Scientist: The target is a DUF1934 domain-containing protein from Streptococcus: MDIHLRNEIDLDGQIEVVDQQFQVEVKEKDGNLYLIYSNDEAEKVVIKCDEEELVMTRFSTPKSIMRFISGKEAIVTIPTPLGIQHFVTDTKRYQLNRSDQSVQLQYELKGLENQQLFASYDLEISWK

The starting binder is a nanobody: EVQLVESGGGLVQAGGSLRLSCVASGITRGFKIAAWYRQPPGNERDWVATIYDDKTNYADSVKGRFTVSRDNAKNTLYLQMNSLEPEDTATYYCWDGIRGIWGQGTLVTVSS

Modelled complex:
């Protein structure tokens, strides 16, 4: 089974695409879907999601955590142990389709303190 | 496809200097949020320095010795490492926070 992650990134009106595919293990526990794969750096990645949120944890050292909460902001844990600046994901649209085995995310990456927009994202995750 | 490639690592004596480069290919804009990390042999990958929106932050262990910078015309992130110590021996990785990708790493060995 393969996971496909396609992220369209809007950088000041220019579109870049990050498109990745890996072998994935899929598990379900207590209403949460878990997508587990190894990236190109041989690091374990765990996506934990339900109908309200998605948490992507990259088990690098230090750990990288991206959280997406439907219609809300979430603080991004960038691997800086005592970062002076914080970033947030502002999730504009989140949809988990269990039957189609896909997630659609539309979000922005912003500075927490000044709300500076860094980029806008349209991320599609699929597994089959 | 977007890729990051580090270079400039090598063997250097304590007290010496090295400049690392991270070249991004397949991008239309330069680095906006980027960082350097290092993984000492047999240890975890540690944060070294971050650059975002022309602001910089450094781990305490490298502050005053290391400088992160970028050149938008070359799509390149730099790490200037001065006054190197044997404890700086590690594989150095660049990271792009906008695109969520890592480079392959470049080895730095500091001999006593």
């Amino acid at each position: 089974m393969d996971i496909h992650l396609r992220n369209e990134i809007d950088l000041d009106g220019q579109i870049e695409v990050v498109d990745q595919q890996f072998q994935v293990e899929v598990k379900e526990k207590d209403g949460n879907l878990y997508l587990i794969y190894s990236n190109d750096e041989a690091e374990k990645v765990v996506i934990k999601c339900d109908e309200e949120e998605l948490v992507m944890t990259r088990f690098s050292t230090p750990k990288s955590i991206m959280r997406f909460i439907s219609g809300k902001e979430a603080i991004v844990t960038i691997p800086t142990p005592l970062g002076i600046q914080h970033f947030v994901t502002d999730t504009k649209r989140y949809q988990l389709n269990r039957s189609d085995q896909s997630v659609q995310l539309q979000y922005e990456l912003k500075g927490l303190e000044n709300q500076q927009l860094f980029a806008s994202y349209d991320l599609e995750i699929s597994w089959k | 496809e977007v890729q990051l490639v580090e270079s400039g690592g090598g063997l250097v004596q304590a007290g010496g200097s090295l400049r690392l480069s991270c070249v991004a290919s397949g991008i239309t804009r330069g680095f906006k949020i980027a960082a350097w990390y290092r993984q000492p042999p047999g240890n975890e990958r540690d944060w070294v320095a971050t650059i975002y929106d022309d602001k910089t932050n450094y781990a305490d262990s490298v502050k005053g010795r290391f400088t992160v910078s970028r050149d938008n015309a070359k799509n390149t992130l730099y790490l200037q490492m001065n006054s190197l110590e044997p404890e700086d021996t590690a594989t150095y990785y660049c990271w792009d926070g906008i695109r969520g990708i890592w480079g392959q790493g470049t080895l730095v060995t500091v001999s006593s």

Where does it sit?

Colleague: Numbering each chain sequentially, its CDR1 and CDR3 meet the target strands around L11 and E16 and a hydrophobic patch at F118. CDR2 reaches target F87, and the framework lies against loops near target T61 and P81. All structures and binding outcomes here are computed, not measured.

Scientist: The first mutant changes R to Y at position 29, Y to N at 52, D to F at 53 and G to R at 100. What happens?

Colleague: Originally, binder R29 hydrogen-bonds to the target backbone at L11 and D12, Y52 lies against target F87, and D53 and G100 bond to target Q116 and R58. The mutant is predicted to bind far more weakly. It has no reliable pose, and no single change can be blamed.

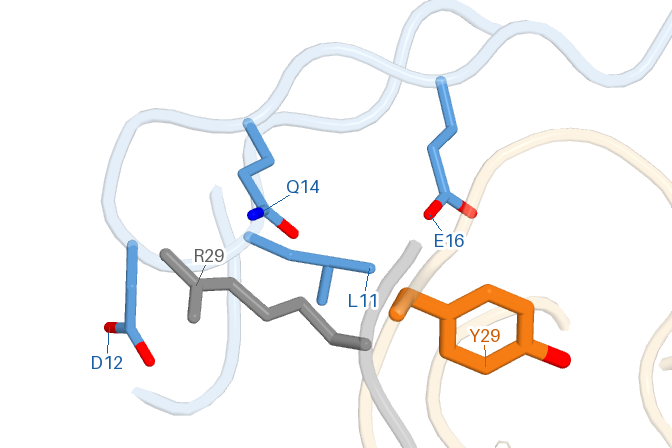
R to Y at binder position 29 near target L11, D12 and E16, with old side chains gray, new ones orange and target residues blue. Dashes in these pictures mark polar contacts in a single prediction; a bond that most other predictions lack is treated as absent in the text.

Scientist: What about T to Y at 28, Y to S at 52, D to H at 53 and I to M at 98?

Colleague: Besides those CDR2 contacts, binder T28 bonds to target Q14 and E16, and I98 rests on target L11, F118 and A119. The modelled interaction gets much weaker. With no dependable placement, the cause stays unclear.

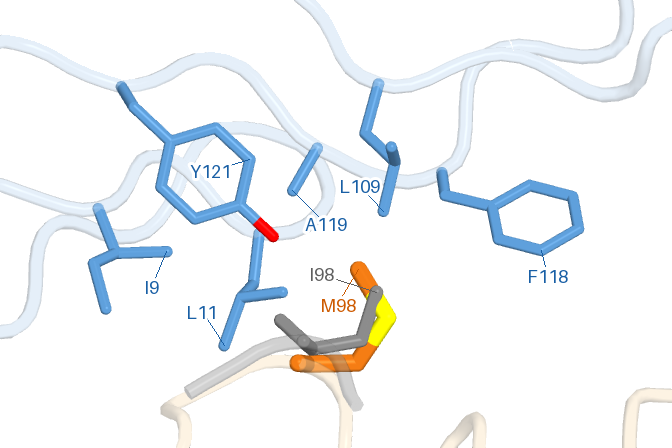
I to M at position 98, near target L11, F118 and A119.

Scientist: And T to S at 28, R to K at 29, K to R at 32 and I to V at 98?

Colleague: The newly involved residue, binder K32, forms a salt bridge with target D12. This mutant is predicted to bind more tightly and becomes the incumbent. Binder R32 keeps the bridge and adds packing against target F118, while V98 gives up side-chain packing but retains a backbone bond to target Y121. These conservative changes may fit better together, but none is isolated.

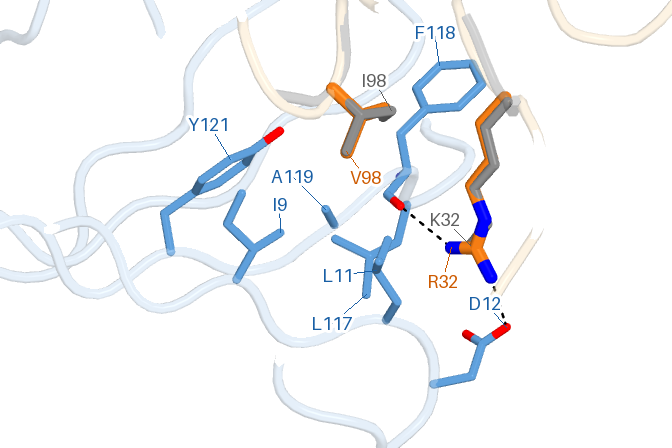
I to V at 98 and K to R at 32, near target D12, F118 and Y121.

Scientist: What does R to K at 99 do?

Colleague: Binder R99 leans on target I9 and pairs with target E16. The modelled interaction gets weaker. Lysine keeps both contacts, though binder S28 loses a hydrogen bond to E16. Arginine's broader charged group may organize this corner better.

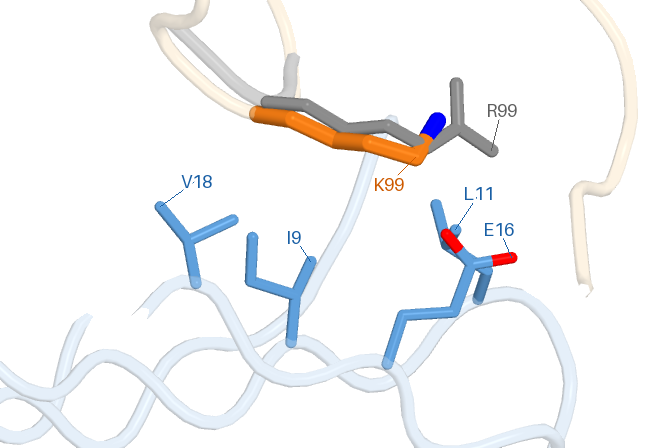
R to K at position 99, near target I9 and E16.

Scientist: How about Y to S at 52 alone?

Colleague: In the incumbent, the tyrosine bonds to target H86 and covers F87. Predicted binding is about the same, so the incumbent stays. Serine bonds to target Q85 instead, suggesting the ring is dispensable.

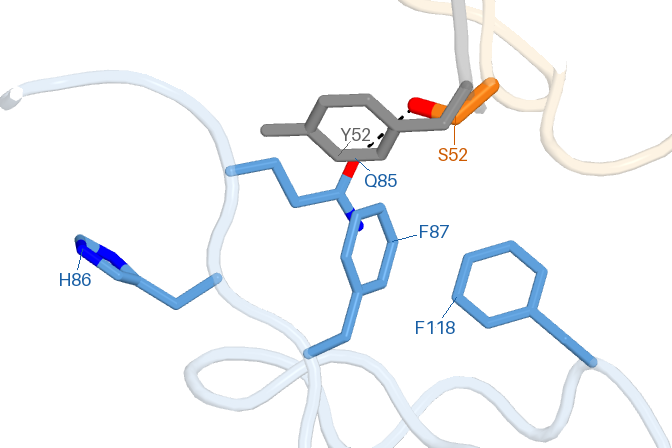
Y to S at position 52, near target Q85, H86 and F87.

Scientist: And I to K at 33?

Colleague: The isoleucine nestles among target F87, L109 and F118. With lysine, the nanobody is predicted to bind much more weakly. No convincing pose emerges, probably because burying a charge in that hydrophobic patch is costly.

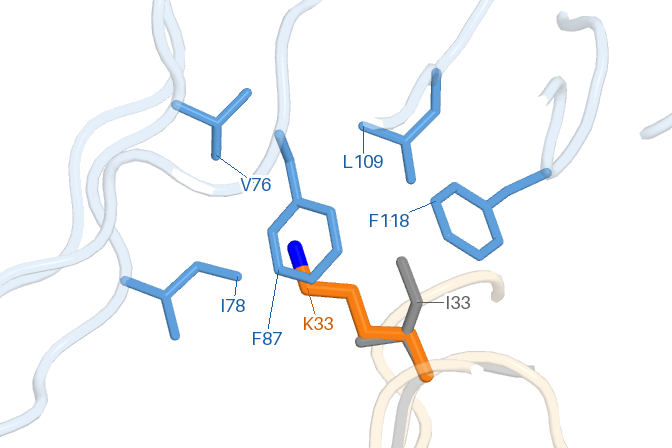
I to K at position 33, overlaid on the earlier pose near target F87, L109 and F118.

Scientist: What about N to D at 57 with G to Q at 97?

Colleague: Binder N57 has no consistent contact, and G97 grazes target L109. The modelled interaction gets much stronger, making this the incumbent. The new side chains only brush the target, D57 near P81 and Q97 near M66 and I78. However, binder R45 and W47 gain backbone-to-backbone bonds with target T61, so the pair may help indirectly by seating the framework.

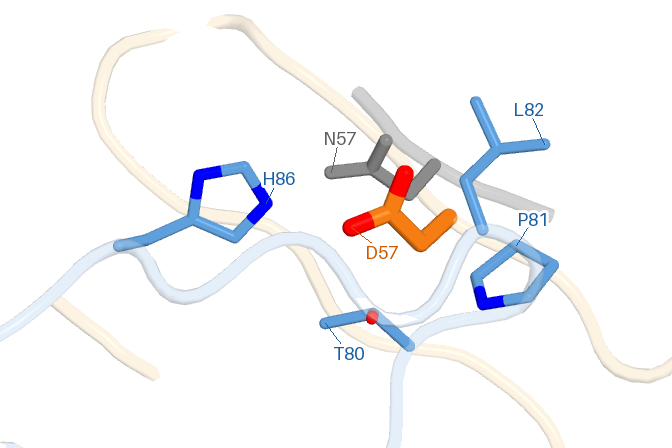
N to D at position 57, near target T80, P81 and H86.

Scientist: Suppose we revert S to T at 28 and K to R at 29?

Colleague: Both residues lie against target Q14 and bond to E16. The modelled interaction holds roughly steady, and the incumbent remains. Arginine regains its bonds to the target backbone at L11 and D12, apparently without net benefit.

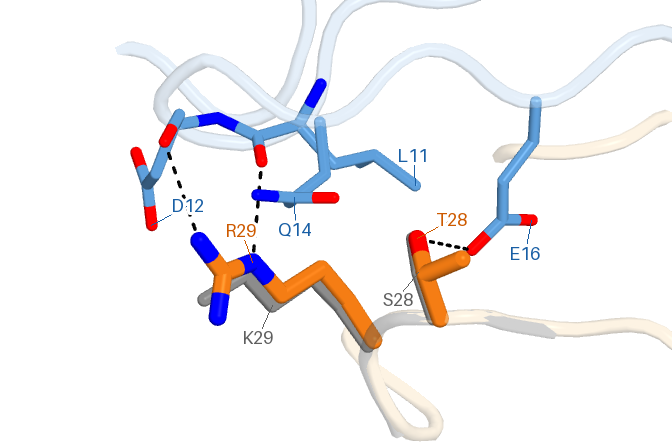
K to R at 29 and S to T at 28, near target L11, D12, Q14 and E16.

Scientist: And D to S at 53?

Colleague: The aspartate now only skims target Q116. Tighter binding is predicted, and this mutant takes over as incumbent. Serine hydrogen-bonds to Q116; a small, neutral polar group probably suits this spot beside the hydrophobic patch.

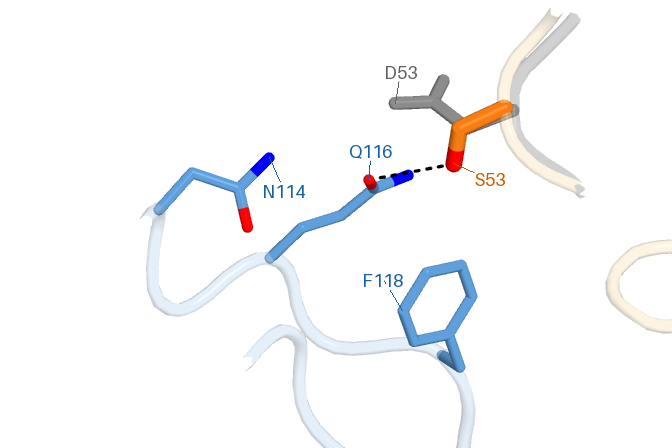
D to S at position 53, near target Q116 and F118.

Scientist: What about S to P at 28, K to R at 29, R to M at 32 and Y to R at 52?

Colleague: In that order, the old residues contact target E16, L11, D12 and H86. The modelled interaction gets far weaker. No trustworthy pose results. Proline lacks a backbone hydrogen-bond donor and methionine cannot form a salt bridge, so either could contribute.

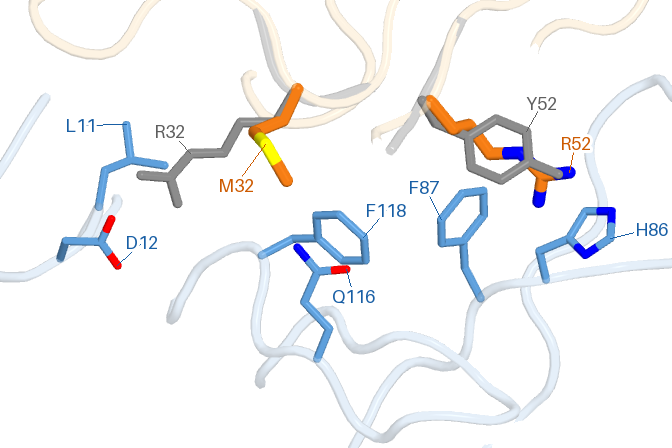
Y to R at 52 and R to M at 32, overlaid on the earlier pose near target D12, H86 and F87.

Scientist: How does R to K at 99 fare in this incumbent?

Colleague: The arginine still touches target I9 and bridges to E16. This time the mutant is predicted to bind much more weakly. Lysine touches both but forms no salt bridge, which may explain the larger penalty.

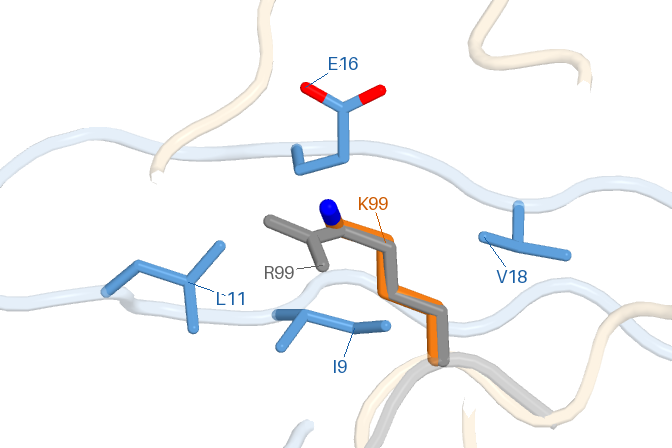
R to K at position 99, beside target I9, E16 and V18.

Scientist: And S to T at 28, Y to L at 52, D to G at 57 and I to L at 101?

Colleague: Binder S28 bonds to target E16 and Y52 to H86, while D57 rests on target P81 and I101 grazes V18. A much weaker interaction is predicted. Both leucines find packing, but the side-chain bonds to E16 and H86 disappear, and binder G57 and W47 no longer press on P81. These losses may outweigh the added hydrophobic contact.

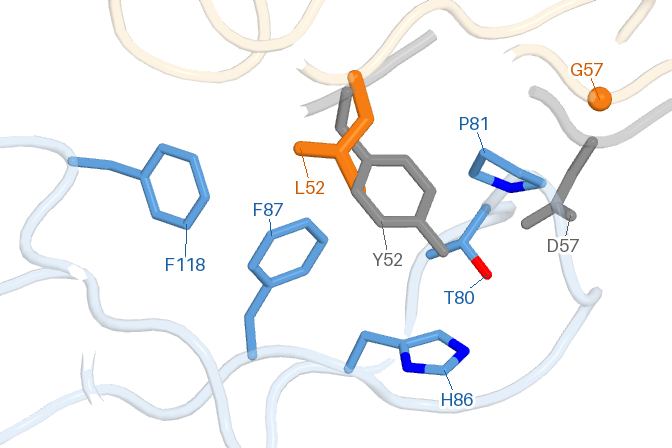
Y to L at 52 and D to G at 57, near target P81, H86 and F87.

Scientist: What about R to K at 32 with D to M at 57?

Colleague: The arginine pairs with target D12, and the aspartate sits on target P81. Predicted binding hardly moves, leaving the incumbent in place. Lysine preserves the salt bridge and methionine spreads over target T80, P81 and H86, so position 57 seems not to need a charge.

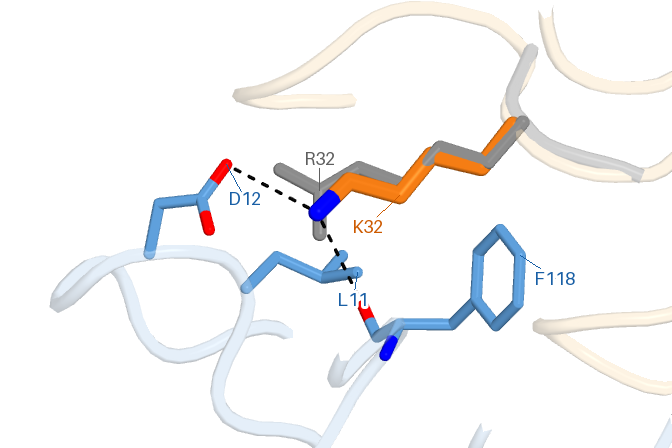
R to K at position 32, near target L11, D12 and F118.

Scientist: And S to L at 53 with G to Q at 100?

Colleague: The serine bonds to target Q116, while the glycine just reaches target Q20. The modelled interaction gets far weaker. Leucine trades the bond for packing, glutamine reaches target S64 and M66, and the nanobody shifts, losing framework contacts with target S60 and T61. The added bulk may unseat it.

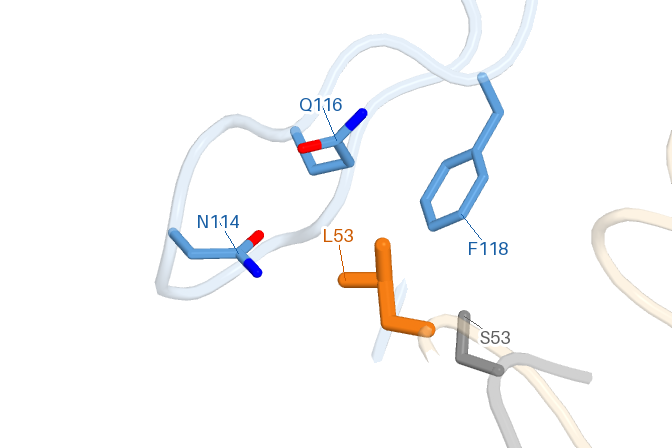
S to L at position 53, near target Q116 and F118.

Scientist: What does R to S at 99 do?

Colleague: The arginine spans target I9 and E16. The serine mutant is predicted to bind far more weakly. Its placement is uncertain, plausibly because serine offers neither reach nor charge.

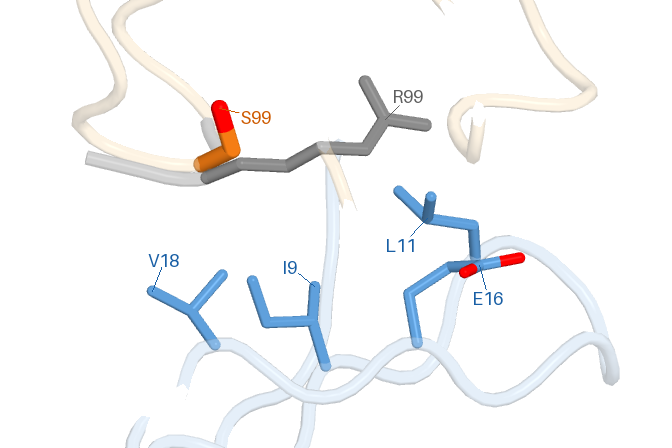
R to S at position 99, near target I9 and E16.

Scientist: And S to T at 53, Y to W at 58, Q to F at 97 and R to K at 99?

Colleague: Binder S53 and R99 hold target Q116 and E16, while Y58 and Q97 lightly touch target P81 and I78. The modelled interaction gets much weaker. Phenylalanine settles against target V76, I78 and L109, but tryptophan finds no stable contact, and the Q116 bond and E16 bridge vanish. Lysine at 99 alone could account for the drop.

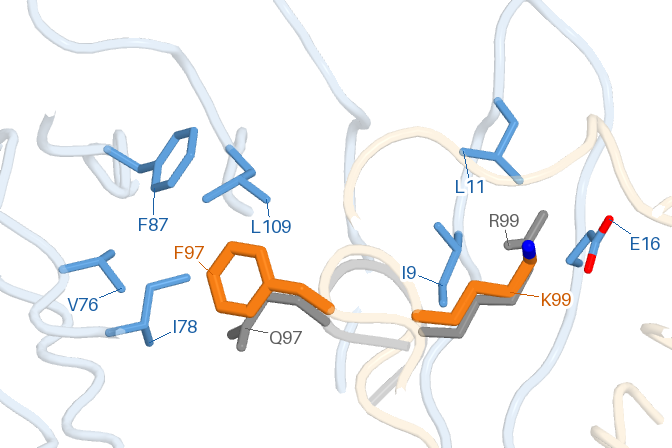
Q to F at 97 and R to K at 99, near target E16, V76, I78 and L109.

Scientist: Which design comes out best?

Colleague: The incumbent carrying S28, K29, R32, S53, D57, Q97 and V98, predicted to bind far more tightly than the start, with a confidently modelled interface: EVQLVESGGGLVQAGGSLRLSCVASGISKGFRIAAWYRQPPGNERDWVATIYSDKTDYADSVKGRFTVSRDNAKNTLYLQMNSLEPEDTATYYCWDQVRGIWGQGTLVTVSS

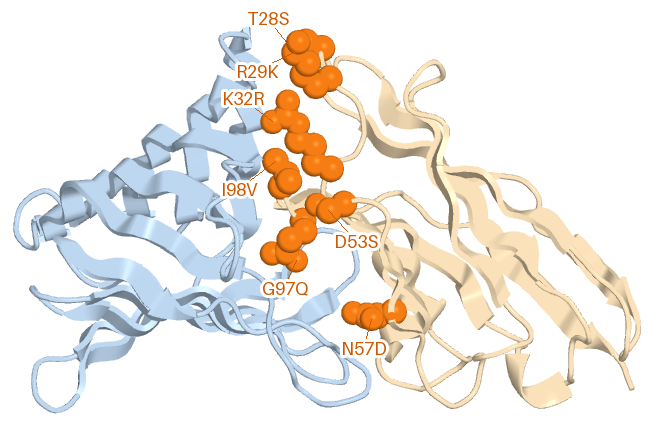
The final complex, with the target pale blue, the binder pale orange and side chains that differ from the start as orange spheres.

Scientist: So what does this target want?

Colleague: The predictions favor arginine at binder position 99, against target I9 and E16, and hydrophobic isoleucine at 33, against target F87 and F118. They favor serine over aspartate at 53, facing target Q116. The best designs also keep serine or threonine at 28 for target E16, a positive charge at 32 for target D12, and backbone bonds from binder 98 to target Y121 and from the framework to target T61. D57 and Q97 help as a pair, while 52 accepts serine and 29 either lysine or arginine. Avoid replacing R99, putting a charge at 33, or adding bulk at 53 and 100 together.